Biochemist: The target is galectin-1 from Coprinopsis cinerea: MLYHLFVNNQIKLQDDFKAEAVATIRSSVFNSKGGTTVFNFLSAGENILLHISIRPGENAIVFNSRTKGGAWGPEERVPYAGKFKGPNPSITVLDHGDRFQILFDNATAIYYTKRIKENAAAIAYSAENSLFSSPVTVDIHGLLPPLPPA

The starting minibinder is: DESPRYLLIDEEKDTLLYVSPKRLKLVPKEIAKDLSEVLKADDIKSDKSLKKVEEIQKKNKGKYRIFPID

Predicted starting complex, target first:
Amino acid sequence: MLYHLFVNNQIKLQDDFKAEAVATIRSSVFNSKGGTTVFNFLSAGENILLHISIRPGENAIVFNSRTKGGAWGPEERVPYAGKFKGPNPSITVLDHGDRFQILFDNATAIYYTKRIKENAAAIAYSAENSLFSSPVTVDIHGLLPPLPPA
Amino acid sequence: DESPRYLLIDEEKDTLLYVSPKRLKLVPKEIAKDLSEVLKADDIKSDKSLKKVEEIQKKNKGKYRIFPID
């Protein structure tokens, strides 16, 4: 399923993002002077299941979660430097059921253990001066195991 | 058609590739022939196709994870 996600907006997913699925966010540009750029995977109740905050000024990419109206949990961090190399950066999130595998330019950066055991119903994109295009494309595929007999 | 049929994870490099017939040249050489054969299946989600993919993964000692895409 292909979506176009404009900066400071969100997309409602047609089907929930859940175990055995992959989402790939692609940009047509890489603005090397861009600032903090955020993608949030949201439940139907607007809990932030996965917060990805790309912070060039801190040389960090920060991962976290929170319930709607709640406090942030402990941050997980990886370095920003070297994560995006081309004019067409990508972010891929693979749902393994118990954890997310998160890739930048198709290289794994982190395995993030799920803190909120819900499926994502929306993806949000936020920035004041984005690293990426508006829109980005979001490609979502199910990585299906064999279906049980009817 | 260039629509991807598989997602390939290279566990040694920690990299990911969307696989279609035209992208076989980007696939690691040791699995390219086997992947070309499974790419020919009409239904890559069938039990037969999934078993062939499992055999490729076992033959390569878990270096590659291969997922059919819907």

Structural biologist: All structures and outcomes here are computed, not measured.

Biochemist: What happens with K to Y at binder position 45 and P to V at 68?

Structural biologist: The pair is computed to be highly favorable and becomes the current lead. The starting binder has no reliable placement. Now V68, on strand 3, forms a backbone hydrogen bond with target L144, which loop residue Y45 just grazes. Valine has the backbone NH that proline lacks and suits a strand, a plausible reason, though neither edit is tested alone.

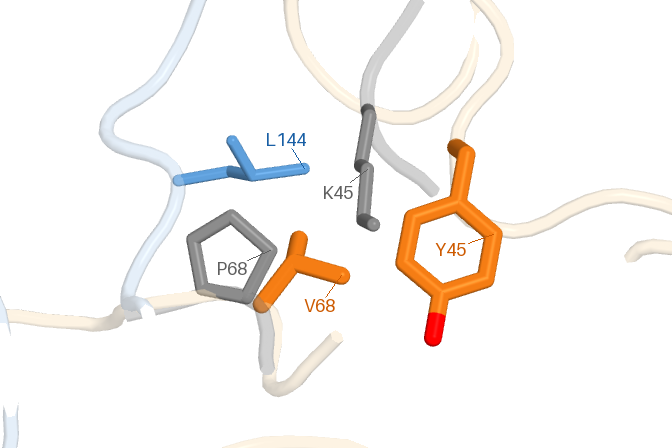
P to V at 68 and K to Y at 45 beside target L144, with old side chains gray, new ones orange and target residues blue. In every panel, a dashed line is a polar contact in that particular model; some don't hold up in repeat predictions, and the text doesn't count them.

Biochemist: And P to I at 21, S to A at 36 and E to I at 54?

Structural biologist: These are expected to help, and all carry forward. They sit in helices 1, 2 and 3, with no lasting target contact before or after, so contacts don't explain the gain. Replacing proline and serine may steady the helices.

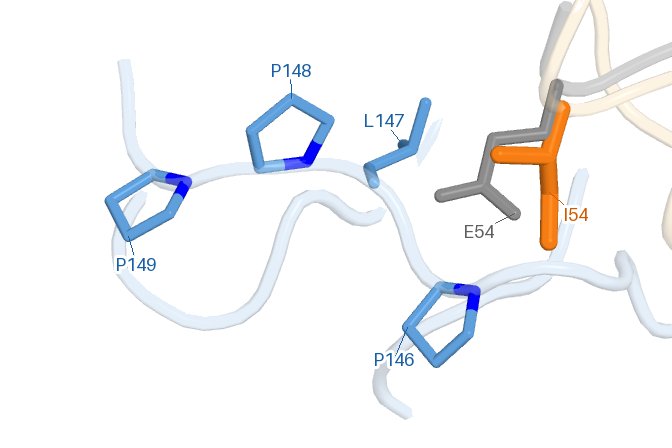
E to I at 54, with target P146, L147, P148 and P149.

Biochemist: What about E to D at 2, E to L at 11 and L to E at 26?

Structural biologist: That variant is predicted to bind far more weakly and is dropped. Neither loop positions 2 and 11 nor position 26 in helix 1 steadily touches the target in the current lead, yet the binder's placement becomes uncertain. Any effect may be indirect, through the fold.

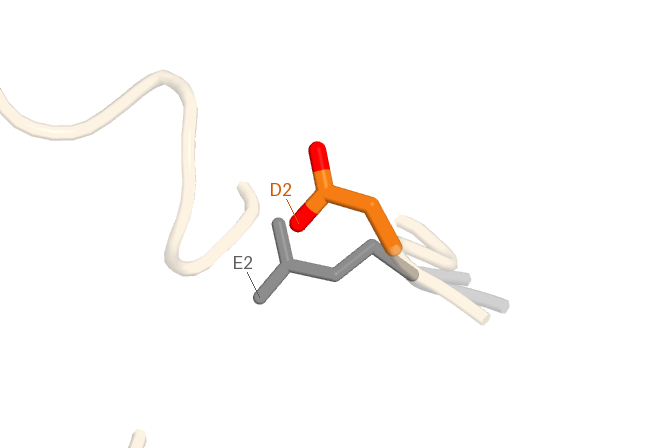
E to D at 2, with the old binder laid onto the new pose and no target residue near enough to draw.

Biochemist: How about D to E at 14, Y to M at 18 and V to I at 68?

Structural biologist: They are expected to hurt, so the current lead stays. On strand 2, D14 hydrogen-bonds to target Q101, T108 and Y111. Glutamate, perhaps too long, keeps only the bonds to T108 that involve backbone. Along the same strand, M18 trades tyrosine's hydrogen bond to target T24 for packing against V22. I68 preserves valine's contacts.

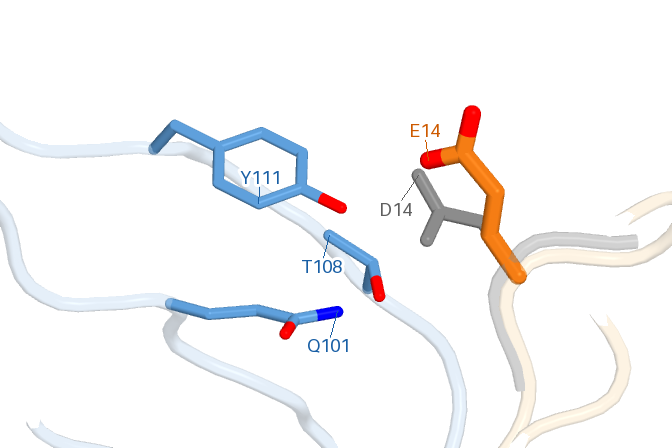
D to E at 14, with target Q101, T108 and Y111.

Biochemist: And L to N at 16, Y to F at 18 and F to M at 67?

Structural biologist: This set is computed to be very unfavorable and is discarded. In the current lead, L16 rests against target L103 and pairs backbones with N106, Y18 bonds to target T24, and F67 on strand 3 meets target L143. The variant has no dependable placement. Losing leucine's nonpolar surface or tyrosine's hydroxyl could contribute.

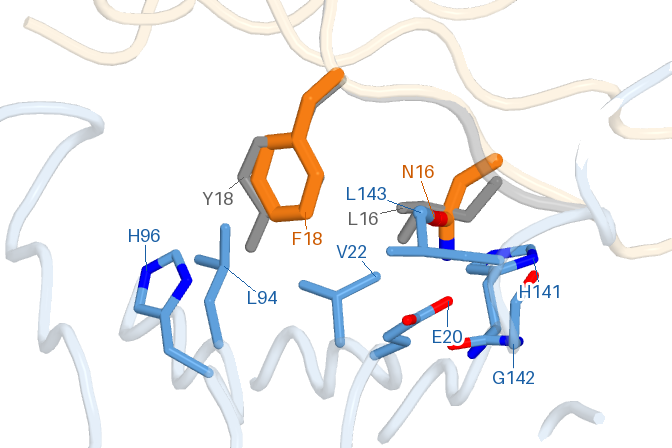
L to N at 16 and Y to F at 18, with the old binder laid onto the new pose and target residues including V22, L94 and L143.

Biochemist: What do L to I at 7 and Y to K at 45 do?

Structural biologist: The variant is predicted to bind much more weakly, leaving the current lead unchanged. Position 7, on strand 1, still touches target V22 and L143, and position 45 still lies against target L144. These contacts don't account for the drop.

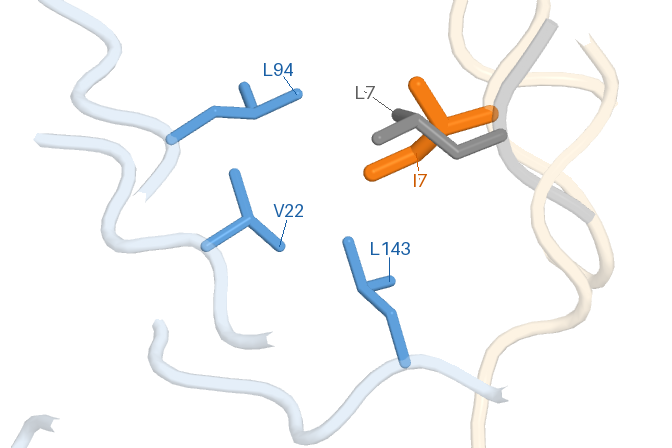
L to I at 7, with target V22, L94 and L143.

Biochemist: And D to N at both 10 and 14, with T to S at 15?

Structural biologist: These are expected to hurt badly and are not kept. The binder no longer settles convincingly on the target. D10, on strand 1, has no persistent contact to lose, but T15 leans on target A107, and D14 holds the polar patch around target T108. Asparagine removes the charge and turns an acceptor into a donor, which may upset that network.

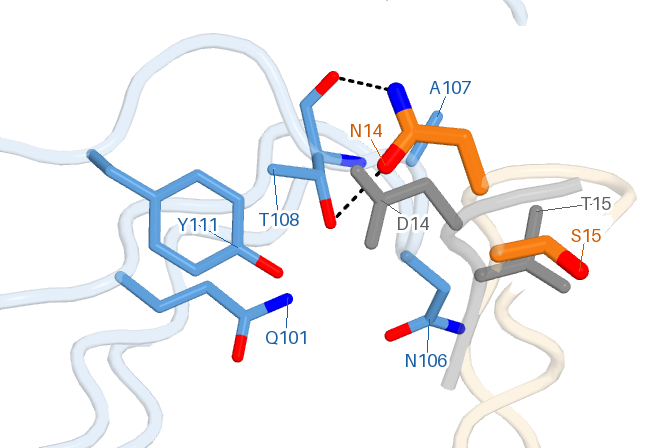
D to N at 14 and T to S at 15, with target Q101, A107, T108 and Y111.

Biochemist: What about Y to V at 18, R to W at 65 and I to F at 69?

Structural biologist: The combination is computed to be strongly unfavorable, so it is set aside. On strand 3, where arginine only skims the target, W65 packs against target L94 and H96 and hydrogen-bonds to the latter. Loop residue F69 retains target H141. But V18 loses the bond to target T24, the binder shifts, and L16 leaves target L103. The disturbance to strand 2 may outweigh the added contacts.

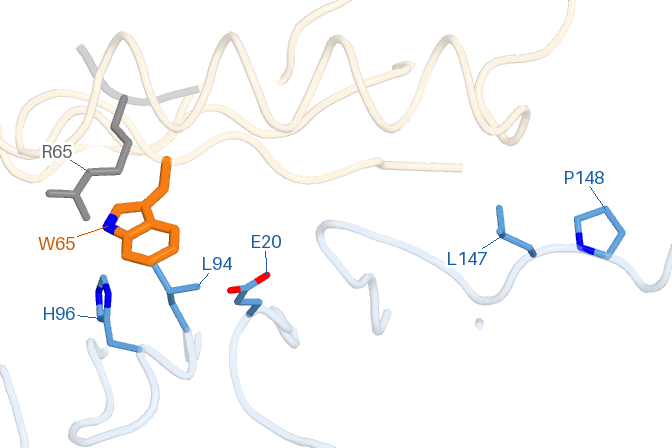
R to W at 65, with target E20, L94, H96, L147 and P148.

Biochemist: How do F to L at 67 and V to W at 68 fare?

Structural biologist: They are expected to hurt greatly, and the current lead stands. L67 keeps target L143 and adds P146, while W68 holds target L144 as before. Elsewhere, binder L7 loses target V22 and L143, and binder D1 approaches the similarly charged target D139. Reshaping strand 3 may therefore carry costs farther away.

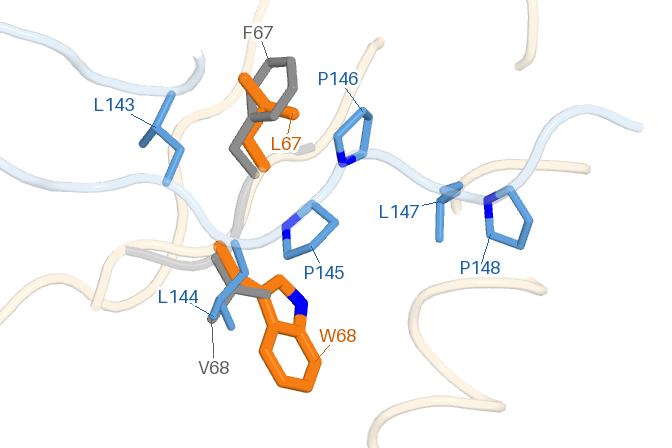
V to W at 68 and F to L at 67, along target L143 through P148.

Biochemist: And E to D at 2, L to I at 7 and Y to K at 45?

Structural biologist: This variant is predicted to bind far more tightly and becomes the current lead. I7 keeps target V22 but loses L143, K45 lies against target L144 as tyrosine does, and position 2 still has no stable contact. Only D2 separates this from the unfavorable variant carrying I7 and K45, so it makes the difference in that setting, for reasons the contacts don't reveal. It also appears in the unfavorable variant with L11 and E26, so it is no guarantee.

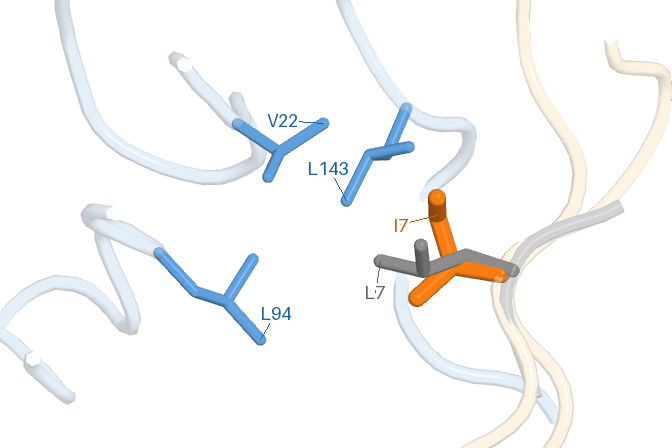
L to I at 7, shown with target V22, L94 and L143.

Biochemist: What about T to E at 15, L to N at 17 and R to I at 65?

Structural biologist: The set is computed to be roughly neutral and is not adopted. All three old side chains only brush the target. E15 gains packing against target A107, while N17 and I65 make no regular contact. Gains and losses elsewhere may cancel, and these positions seem fairly tolerant.

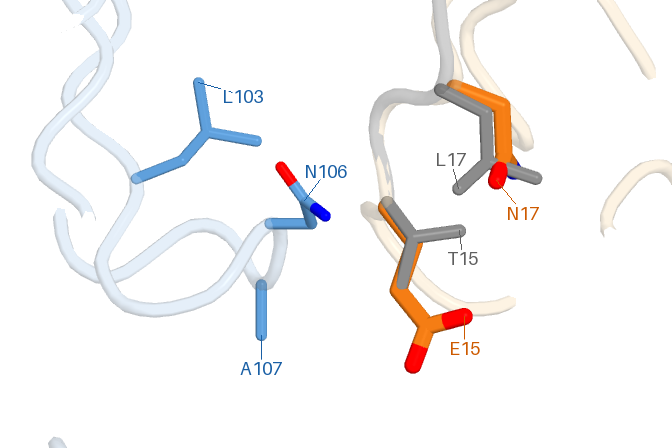
T to E at 15 and L to N at 17, with target L103, N106 and A107.

Biochemist: And P to S at 4, Y to P at 18 and F to L at 67?

Structural biologist: That variant is predicted to bind far more weakly and is rejected. Loop position 4 loses target H141, position 18 loses target V22 and T24, and position 67 keeps target L143 but loses P146. Proline may also distort strand 2, though the edits' shares can't be separated.

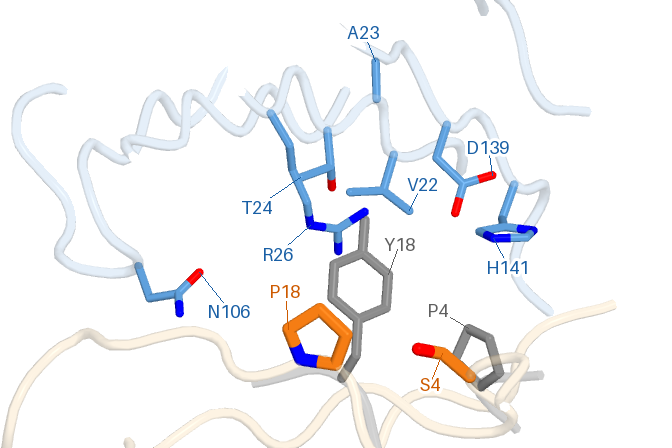
Y to P at 18 and P to S at 4, with target residues including V22, T24 and H141.

Biochemist: What comes of I to W at 66 and V to F at 68?

Structural biologist: Together they are computed to be highly unfavorable, and neither is kept. W66 reaches target P146, whereas isoleucine just grazes L147, and F68 adds target P145 and P146 to L144. However, the binder moves, and P4, Y18 and K45 lose packing against target H141, T24 and L144, respectively. Bulky rings on strand 3 may displace the rest of the interface.

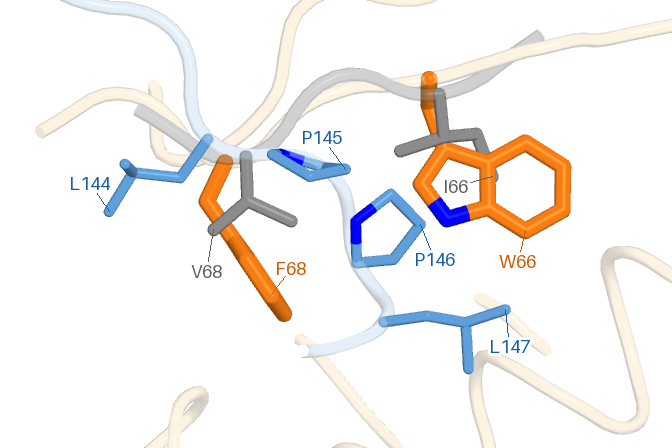
V to F at 68 and I to W at 66, along target L144 through L147.

Biochemist: And Y to K at 18, K to S at 45 and I to L at 54?

Structural biologist: These are expected to hurt severely, so the current lead remains. In it, Y18 covers target V22 and T24, K45 meets target L144, and I54 now sits against target L147 and P148. The variant cannot be placed with confidence, perhaps because all these patches change at once.

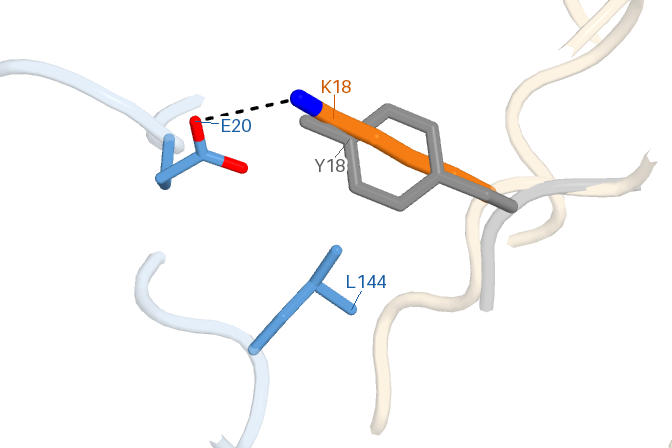
Y to K at 18, with the old binder laid onto the new pose, and target E20 and L144.

Biochemist: Which design is best overall?

Structural biologist: The one carrying D2, I7, I21, A36, I54 and V68, with lysine restored at 45. It is predicted to bind far more tightly than the start, with a confidently modelled interface: DDSPRYILIDEEKDTLLYVSIKRLKLVPKEIAKDLAEVLKADDIKSDKSLKKVIEIQKKNKGKYRIFVID

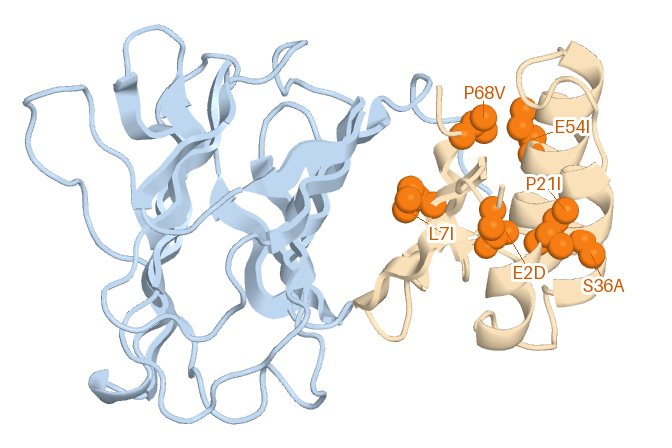
The final complex, with the target pale blue, the binder pale orange and side chains that differ from the start as orange spheres.

Biochemist: What does this target want from a binder?

Structural biologist: The predictions favor backbone pairing in two regions: binder D14 and L16 with target T108 and N106, and binder V68 and D70 with target L144 and G142.

Side-chain preferences are inferred from grouped edits. Strand 2 appears to want a short carboxylate at 14 for target Q101, T108 and Y111, leucine at 16 for T92 and L103, and tyrosine at 18 to cover V22 and hydrogen-bond to T24. The target's largely nonpolar tail, H141 through P148, suits binder F67, a compact V68 and I69, supported by P4 and by L50, V53 and I54 on helix 3.

The predictions disfavor variants that replace D14 or Y18, make position 16 polar, or put proline or a large aromatic at 68. They also caution against gaining local contacts at the expense of the wider interface.